# Side-chain swaps in an antibody Fv against a rhodanese domain

A surface that mixes aromatic rings, polar groups and exposed backbone poses a chemical problem: a binder must cover the nonpolar parts while replacing the hydrogen bonds that the polar parts make with water. The target here is a rhodanese domain-containing protein from Bacillota, possibly one domain of a longer chain. The structures and binding effects described, however plausible, are computed predictions and not measurements.

Target: MNTISIYELKKISSPIIIDIRDNYSYSISHVKNAINIPYYNLLNNYSHYLNKNKRYYLYCEEGKQSLEISKRLNAFGYDTLSITGGFISFK

Starting Fv: VH: EVQLVESGGSVVQPGRALRLSCAASGITLSSYVMYWVRQAPGKGLEWLGYIHSGGGKTYYADSVKGRFTISRDNSKNTLYLQMNSLRIEDTAVYYCAKENFDPELKAVYMDVWGQGTTVTVSS VL: QSVLTQPRSVSGSPGQSVTISCTGTSSDDWIDYSFSWYQQHPGKAPKFMIYDDRFRSSGVPDRFSGSKSGNTASLIISGLQAEDEADYYCSSVDENDLRVFGGGTQLTVL

Here is the predicted structure of the unmutated complex.
């Protein structure tokens, strides 16, 4: 399972949330406490940013790009979930 | 030094059209998101719309959508506001403004404003 | 933040501190919205002053500062001086990421 709904996410205590949108979009508005790691940076340097012993919740604008990268990262042994509907679903 | 200079404001009758210009120096306009903002006499600031960098997609406030058009001429480094079907409530000082994005601070704000050009719509 | 509410006016004496608030209508506890502050003297163009609580524009005195909590941003002016008499606008984005301004606050220095 590579996805989580907003309803389920809101039940998690202190989730580690990663915003994979560009810095500009993050600067406008973002999910509280989300860490901004743009898609290209995460894809190319994930071992620098992520710990395999932690679970990460990823979002992009609409949920498609975050699902794609979540599947790739989990194939490498990471523990990630894509937030269904992306940033738009929080609005 | 970055400067924005608006021009083209005048007194016009309701229903007429007018085009405002915003000439830029010290920057390449197409590299930035550019805004038009107006201020009616004694009132606050109102965002009218913007033109995105690069491809130039535009966005408008509901108050002007369908009547106003934002464009730019990259060869003249000039931003335009075409105003059609002018109404008395369009009377205002019109400003252009440059967005600044600081990727290190992750901050977005309007750092440079023109002096404004006045449009008066009266019968 | 579809509407940004500011007090119509505030006043203070020279040397005092004043706070200008800006409250958004969006109550979503999960989204962190950015706020920027602009100063406008009569007959002049607006001037960018402060972004959130994190950045003061070059040339703006350090007696100007910002704070943010929830959907409320504040502009704080300490050591009030006569030249601070101006209109102050906050700005943020609505739910469609379109820019909005607060109604503006007229600061009078008595």
């Amino acid at each position: 399972m590579n996805t989580i709904s907003i309803y389920e996410l809101k039940k998690i205590s202190s989730p580690i949330i990663i915003d994979i949108r560009d810095n500009y979009s993050y600067s406008i508005s973002h999910v509280k406490n989300a860490i901004n790691i743009p898609y290209y940076n995460l894809l190319n340097n994930y071992s620098h940013y992520l710990n395999k012993n932690k679970r990460y919740y990823l979002y992009c604008e609409e949920g498609k790009q975050s699902l794609e990268i979540s599947k790739r990262l989990n194939a490498f042994g990471y523990d990630t979930l894509s937030i269904t509907g992306g940033f738009i679903s929080f609005k | 030094e970055v400067q924005l200079v608006e021009s083209g404001g005048s007194v016009v009758q309701p229903g007429r059209a007018l085009r405002l210009s915003c000439a830029a120096s010290g920057i390449t306009l197409s590299s930035y998101v550019m805004y038009w903002v107006r201020q009616a006499p004694g009132k606050g600031l109102e965002w009218l719309g913007y033109i995105h960098s690069g491809g130039g997609k535009t966005y408008y406030a509901d108050s002007v959508k369908g009547r106003f058009t934002i464009s730019r001429d990259n060869s003249k480094n000039t931003l335009y506001l075409q105003m059609n079907s002018l109404r008395i409530e369009d009377t205002a000082v019109y400003y252009c403004a440059k967005e600044n994005f600081d990727p290190e601070l992750k901050a977005v704000y309007m750092d440079v404003w023109g002096q404004g050009t006045t449009v008066t719509v009266s019968s | 933040q579809s509407v940004l509410t500011q007090p119509r006016s505030v006043s203070g004496s020279p040397g005092q501190s004043v706070t200008i608030s800006c409250t958004g209508t969006s109550s979503d506890d999960w989204i962190d919205y950015s706020f920027s502050w602009y100063q406008q003297h009569p007959g002049k163009a607006p001037k960018f002053m402060i972004y959130d609580d994190r950045f003061r524009s070059s040339g703006v005195p350090d007696r100007f500062s910002g704070s943010k909590s929830g959907n409320t941003a504040s502009l704080i002016i300490s050591g009030l001086q006569a030249e601070d008499e101006a209109d102050y606008y906050c700005s943020s984005v609505d739910e469609n990421d379109l820019r909005v301004f607060g109604g503006g606050t007229q600061l009078t220095v008595l």

Residues are numbered sequentially along each chain, not by an antibody numbering scheme. Heavy-chain CDR-H3 meets a helical stretch around target Tyr24, while light-chain CDR-L1 follows the target's Ser29–Lys32 loop and reaches its Leu9, Phe87 and Phe90. Each trial modifies the incumbent, the best design so far, and is compared with it.

## CDR-H3 and CDR-L1 side chains

Trial 1 is heavy-chain Phe101Leu, replacing a ring that rests against target Asn23 and Tyr24. Against the incumbent, it likely loses on binding by a wide margin. Leucine keeps Tyr24 but not Asn23, and light-chain Asp97 gains a hydrogen bond to target Ser29. A broad, flat ring probably covers this helix better than a branched chain.

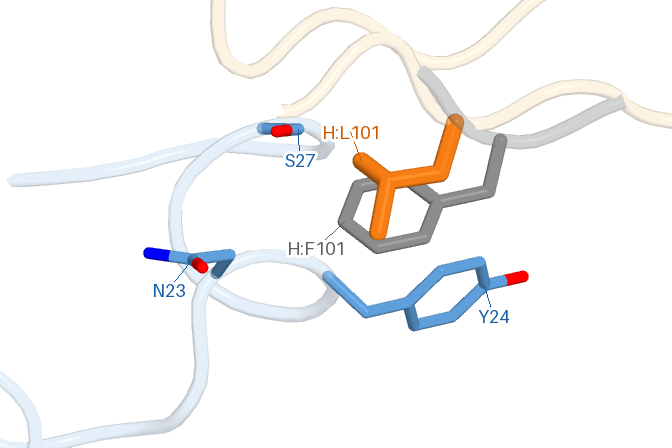
Heavy-chain Phe101Leu beside target Asn23, Tyr24 and Ser27, with the old side chain gray, the new one orange and target residues blue. In every panel, a dashed line is a polar contact in that particular model; some don't hold up in repeat predictions, and the text doesn't count them.

Trial 2, heavy-chain Lys106Arg, changes a residue that lies against target Tyr26 and Asn36 and hydrogen-bonds through its backbone to Ser27. After the swap, the Fv is predicted to hold the target about as tightly as the incumbent does, so it is not adopted. Arginine keeps these contacts and adds target Asn23. Either long, positive side chain seems adequate.

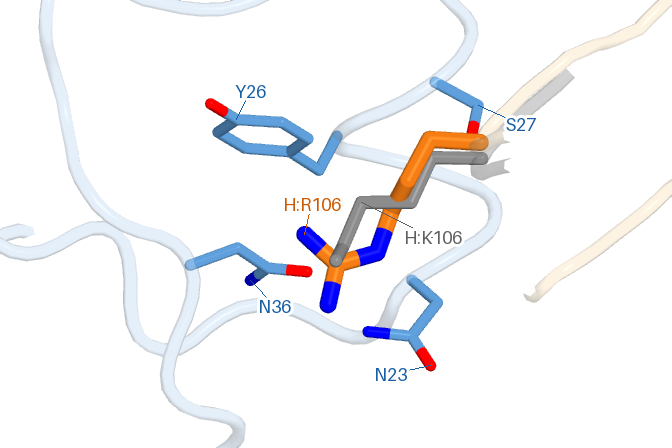
Heavy-chain Lys106Arg with target Asn23, Tyr26, Ser27 and Asn36.

Trial 3, light-chain Trp30Phe, replaces an indole nestled among target Leu9, Lys10, Val31 and Phe90. Engineered into the incumbent, it loosens predicted binding. Phenylalanine retains the backbone hydrogen bond with target Lys32 but packs only against Lys10. A single ring is probably too small to span this hydrophobic patch.

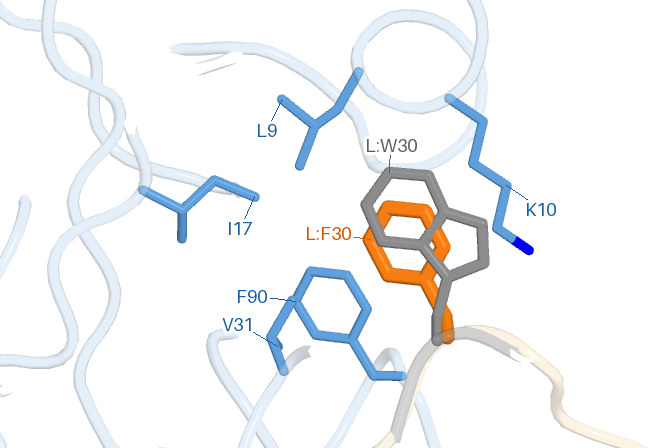
Light-chain Trp30Phe with target Leu9, Lys10, Ile17, Val31 and Phe90.

## Around target Tyr24

Trial 4 is heavy-chain Val33Ile/Phe101Ile. The valine only grazes target Tyr24, while the phenylalanine covers Asn23 and Tyr24. With both swaps in place, the modelled Fv falls far short of the incumbent. Ile33 still only grazes Tyr24, and Ile101 loses Asn23. Hydrogen bonds also vanish from light-chain Asp32 to target His30, and from light-chain Ser34 and Tyr51 to the target's Ser27 backbone. This trial alone cannot apportion the loss.

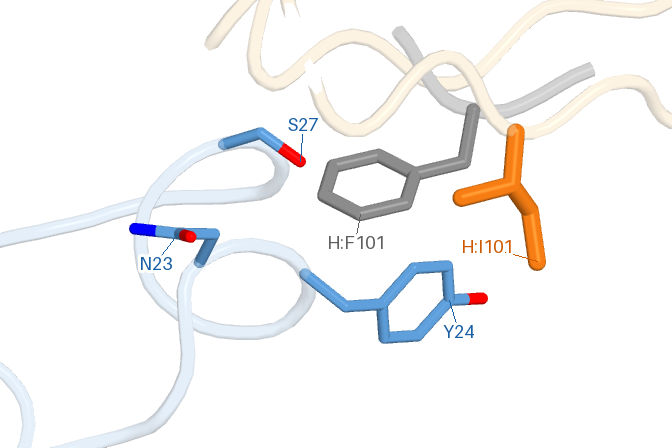
Heavy-chain Phe101Ile near target Asn23, Tyr24 and Ser27.

Trial 5 takes heavy-chain Phe101Ile alone, again removing the ring from target Asn23 and Tyr24. It likely loses heavily to the incumbent on binding. Isoleucine touches only Tyr24, and the same light-chain hydrogen bonds disappear. This swap is thus sufficient for a large loss and, like leucine, suggests that hydrophobicity cannot substitute for the ring's shape.

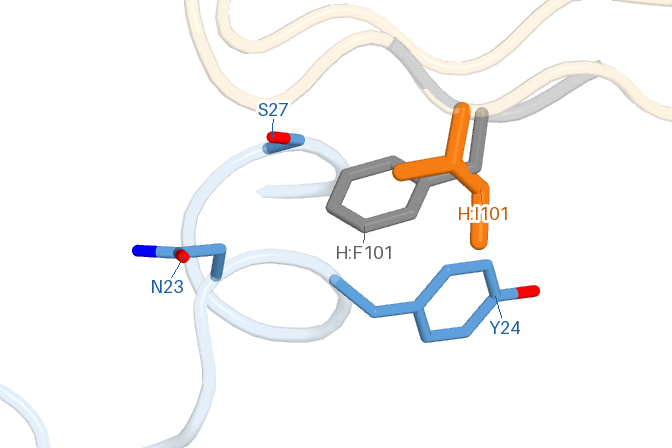
The single heavy-chain swap Phe101Ile with target Asn23, Tyr24 and Ser27.

Trial 6 is heavy-chain Val33Asn/Lys106Arg, altering the valine at the edge of target Tyr24 and the lysine against Tyr26, Ser27 and Asn36. The Fv is now predicted to hold the target more tightly than the incumbent does, and both swaps are carried forward. Asn33 hydrogen-bonds to Tyr24, while Arg106 keeps only Tyr26 in this model. Since arginine alone was neutral, the new polar partner for the tyrosine is the likelier cause, although Asn33 is never tested separately.

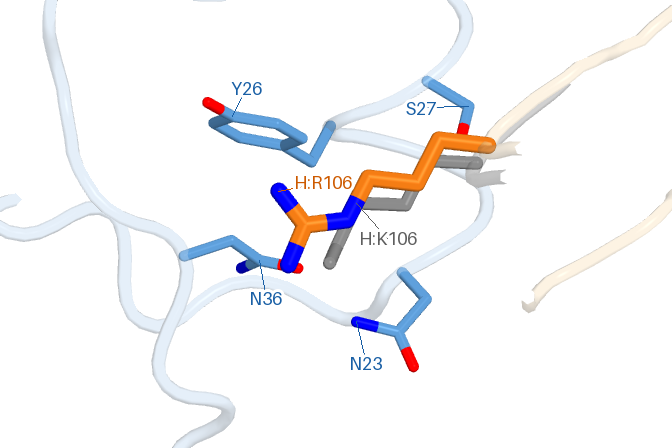
Heavy-chain Lys106Arg with target Asn23, Tyr26, Ser27 and Asn36.

## In and around the target Ser27–Ile28 contact

Trial 7, light-chain Phe35Lys, changes a CDR-L1 residue that has no stable contact with the target. Introduced into the incumbent, it tightens predicted binding and is kept. Lysine makes no stable contact either, so the contacts leave the gain unexplained.

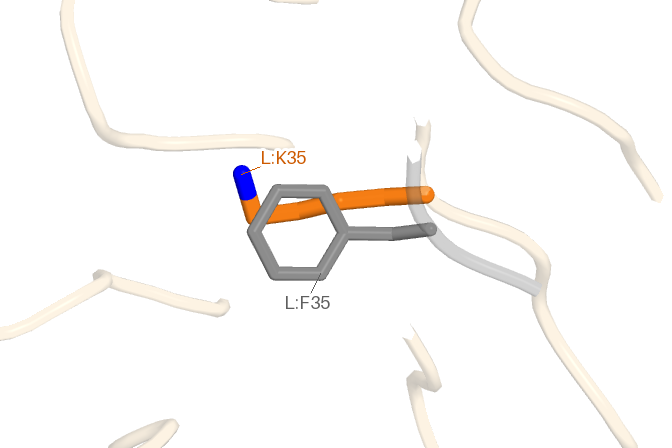
Light-chain Phe35Lys, with no target residue near enough to be drawn.

Trial 8, light-chain Val93His, replaces a CDR-L3 side chain resting on target Ile28. With histidine in place, the Fv appears to match the incumbent in predicted binding, and the incumbent stays. His93 still meets Ile28. Heavy-chain Pro103 gains target Asn23, Ala107 gains a backbone hydrogen bond to target Ser27, and Val108 shifts from target Ile28 to Ser27. Light-chain Ser34, however, loses hydrogen bonds to both those target residues, so gains and losses may cancel.

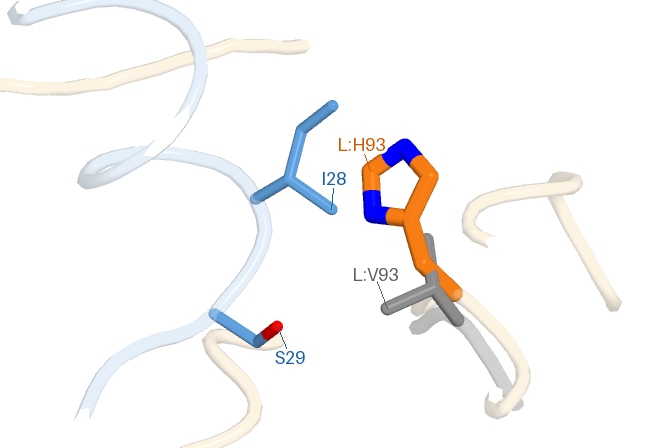
Light-chain Val93His with target Ile28 and Ser29.

Trial 9, heavy-chain Val108Phe, enlarges a residue lying against target Tyr24 and Ile28. Against the incumbent, it likely loses on binding. The ring meets target Ser27 and Ile28 but leaves Tyr24, which gains a hydrogen bond from light-chain Arg99. Heavy-chain Arg106 loses a backbone hydrogen bond to target Ser27, and light-chain Asp97 loses contact with target Ile28. The extra bulk probably displaces its neighbours.

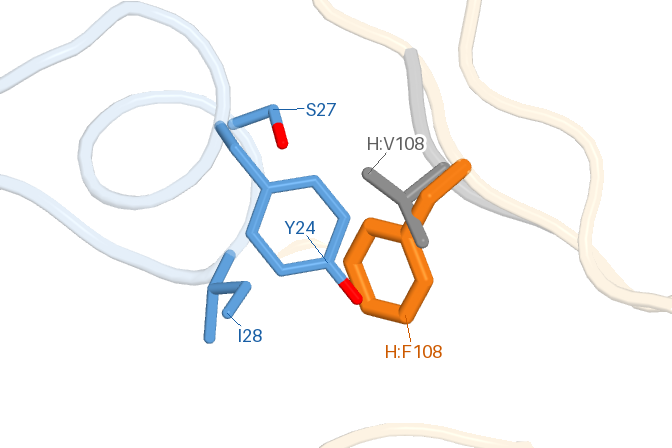
Heavy-chain Val108Phe with target Tyr24, Ser27 and Ile28.

## Along the target's Ser29–Lys32 loop

Trial 10 is light-chain Ile31Val/Tyr33Lys/Tyr51Arg. Ile31 touches target Phe87, Phe90 and Lys91, Tyr33 lies on target Ser29, and framework Tyr51 hydrogen-bonds to the target's Ser27 backbone. After these swaps, the Fv is expected to hold on more loosely than the incumbent. Lys33 and Arg51 keep their predecessors' contacts, but Val31 no longer reaches Lys91. Light-chain Ser34 loses a hydrogen bond to the target's Ile28 backbone, while light-chain Asp97 gains one to target Ser29. Reduced packing or added positive charge near the target's lysines could be responsible; no swap is isolated.

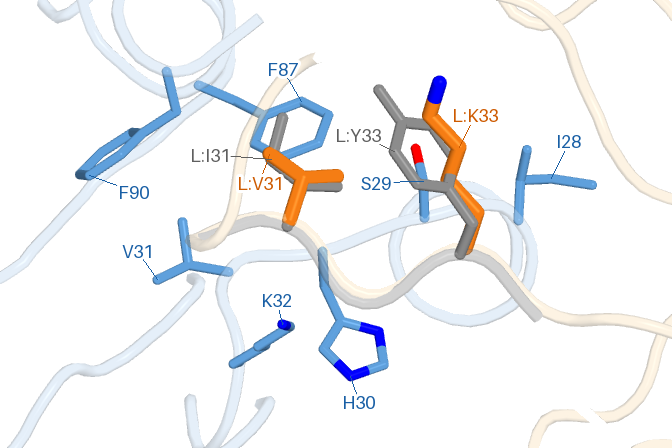
Light-chain Ile31Val/Tyr33Lys along target Ile28–Lys32, Phe87 and Phe90.

Trial 11 joins heavy-chain Gly55Ser to light-chain Ser34Pro/Val93His. Gly55 has no lasting target contact, Ser34 hydrogen-bonds to the backbone of target Ser27 and Ile28, and Val93 rests on Ile28. Built into the incumbent, the combination tightens predicted binding, and all three swaps are retained. Ser55 remains out of contact, Pro34 merely brushes target Ser27–His30, and His93 keeps Ile28. Heavy-chain Pro103 and Val108 gain target Asn23 and Ser27, respectively. Light-chain Asp32 gains a hydrogen bond to target His30, while light-chain Tyr51 loses its bond to Ser27. Proline may stiffen CDR-L1 in a useful shape, but its effect cannot be separated from those of the other swaps.

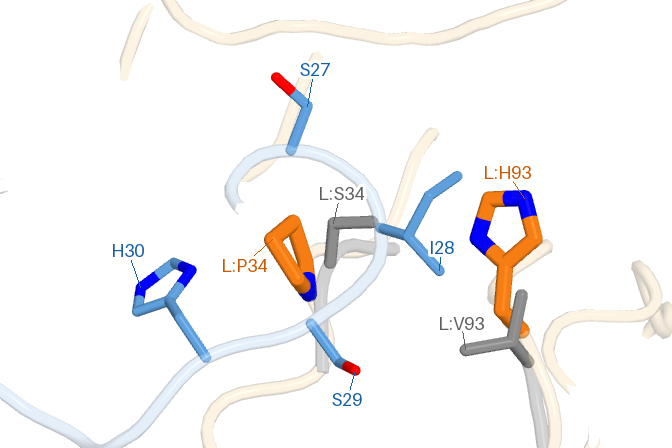
Light-chain Ser34Pro/Val93His with target Ser27, Ile28, Ser29 and His30.

## The Tyr24 helix and the Lys91 edge

Trial 12, heavy-chain Phe101Arg, puts a charge in place of the ring on target Asn23 and Tyr24. The modelled Fv appears to underperform the incumbent. Arg101 finds no stable contact, heavy-chain Pro103 leaves target Asn23, and heavy-chain Arg106 loses target Tyr26 and a hydrogen bond to the Asn36 backbone. The ring may help seat the whole of CDR-H3.

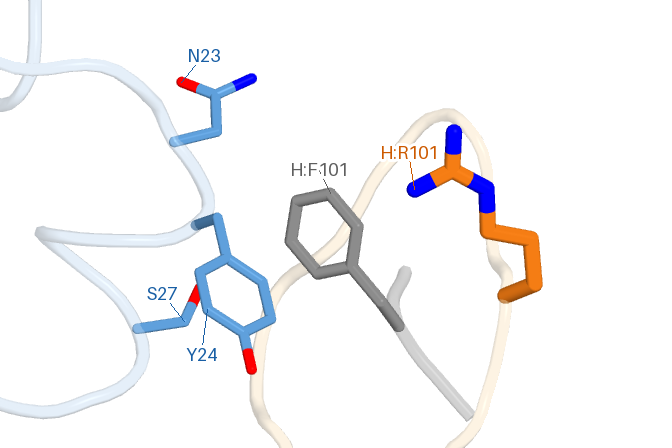
Heavy-chain Phe101Arg with target Asn23, Tyr24 and Ser27.

Trial 13 combines heavy-chain Glu99Leu with light-chain Asp28Tyr/His93Asn. Glu99 both packs against and hydrogen-bonds to target Tyr24, Asp28 has no persistent contact, and His93 touches target Ile28. Against the incumbent, this set likely loses badly on binding. Leu99 scarcely reaches Tyr24, Tyr28 meets target Lys91, and Asn93 keeps Ile28. Heavy-chain Arg106 gains packing on target Asn36 but loses its backbone bond to Ser27. Removing the carboxylate partner of Tyr24 is a plausible, though unisolated, cause.

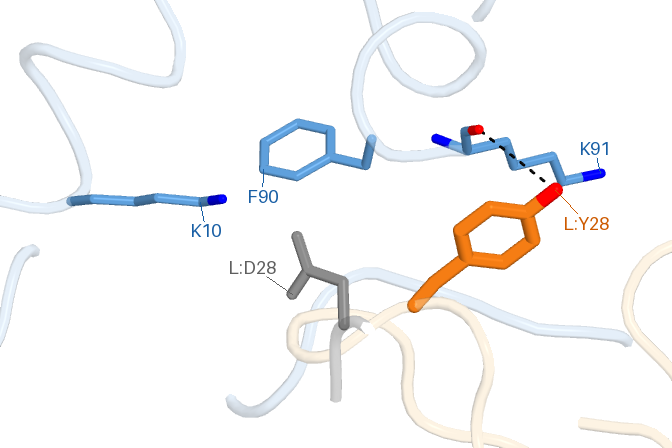
Light-chain Asp28Tyr with target Lys10, Phe90 and Lys91.

Trial 14 combines heavy-chain Phe101Ser with light-chain Ile31Tyr/Asp32Phe. Phe101 covers target Asn23 and Tyr24, Ile31 meets target Phe87, Phe90 and Lys91, and Asp32 lies against target His30 and Lys32, hydrogen-bonding to the histidine. Afterwards, the Fv is predicted to hold on far more loosely than the incumbent. Ser101 touches only Tyr24, and Phe32 keeps its packing but only the backbone bond to His30. Tyr31 adds target Val31 and hydrogen bonds to the backbone of Phe87, Phe90 and Lys91, and light-chain Tyr51 regains target Ser27. Yet Lys91 loses a salt bridge with light-chain Asp97 and a backbone bond from light-chain Glu95. Given the other Phe101 swaps, the missing ring probably contributes, leaving the value of Tyr31 unknown.

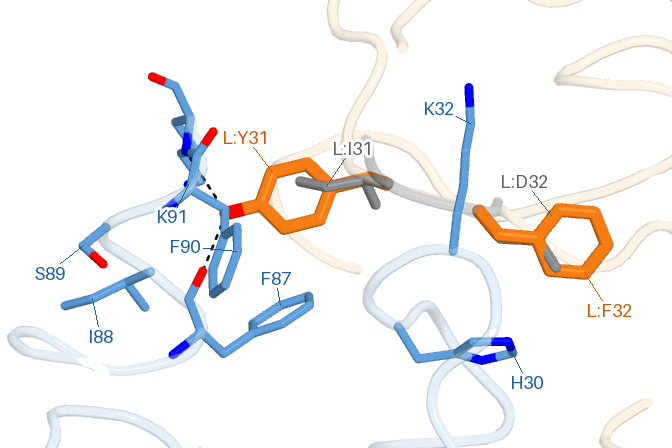
Light-chain Ile31Tyr/Asp32Phe with target His30, Lys32 and Phe87–Lys91.

Trial 15 pairs heavy-chain Glu99Asp with light-chain Tyr33Arg, altering a hydrogen-bond partner of target Tyr24 and the ring on target Ser29. Engineered into the incumbent, the pair loosens predicted binding. Asp99 hardly touches Tyr24, while Arg33 stays on Ser29. Heavy-chain Phe101 gains contact with target Ser27, but heavy-chain Arg106 loses its backbone bond there. Aspartate keeps the charge yet seems too short, although Arg33 may share responsibility.

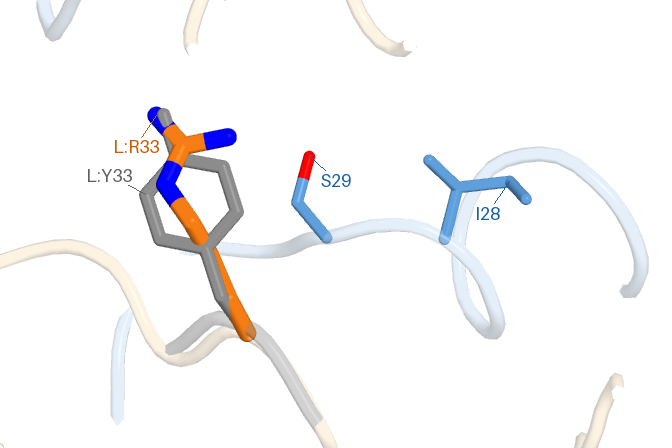
Light-chain Tyr33Arg with target Ile28 and Ser29.

## The assembled interface

The best design overall comes from trial 11 and carries heavy-chain Val33Asn/Gly55Ser/Lys106Arg and light-chain Ser34Pro/Phe35Lys/Val93His. It is predicted to bind far better than the starting Fv, with a confidently modelled interface.

Final Fv: VH: EVQLVESGGSVVQPGRALRLSCAASGITLSSYNMYWVRQAPGKGLEWLGYIHSGSGKTYYADSVKGRFTISRDNSKNTLYLQMNSLRIEDTAVYYCAKENFDPELRAVYMDVWGQGTTVTVSS VL: QSVLTQPRSVSGSPGQSVTISCTGTSSDDWIDYPKSWYQQHPGKAPKFMIYDDRFRSSGVPDRFSGSKSGNTASLIISGLQAEDEADYYCSSHDENDLRVFGGGTQLTVL

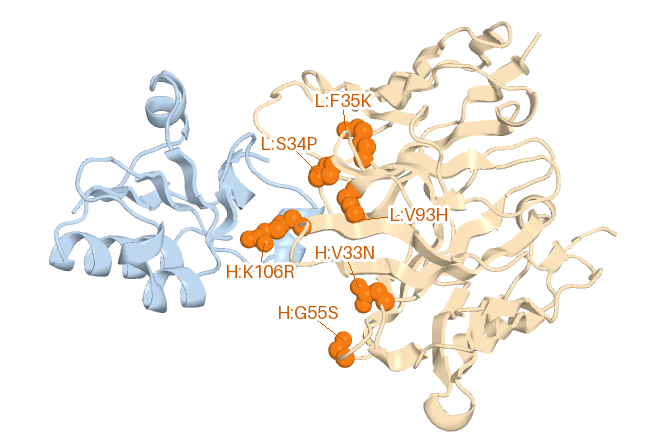
The final complex, with the target pale blue, the Fv pale orange and side chains that differ from the start as orange spheres.

The predictions favor surrounding target Tyr24 with both nonpolar and polar partners: a phenylalanine ring at heavy-chain 101, a compact valine at 108, and hydrogen bonds from Asn33 and Glu99, the last two supported only by combined swaps. Heavy-chain 106 accepts lysine or arginine against target Tyr26.

On the light chain, they favor tryptophan at 30 to span target Leu9, Val31 and Phe90, and valine or histidine at 93 against target Ile28. The best model also keeps light-chain Ile31 on the target's phenylalanines, the CDR-L1 backbone paired with target His30 and Lys32, and light-chain Asp97 salt-bridged to target Lys91. Light-chain Lys35 is favored for reasons the contacts do not show, and Pro34 only as part of a combination.

The predictions argue against a non-aromatic residue at heavy-chain 101, a bulky ring at heavy-chain 108, a smaller ring at light-chain 30 and, less certainly, shortening or neutralizing heavy-chain Glu99.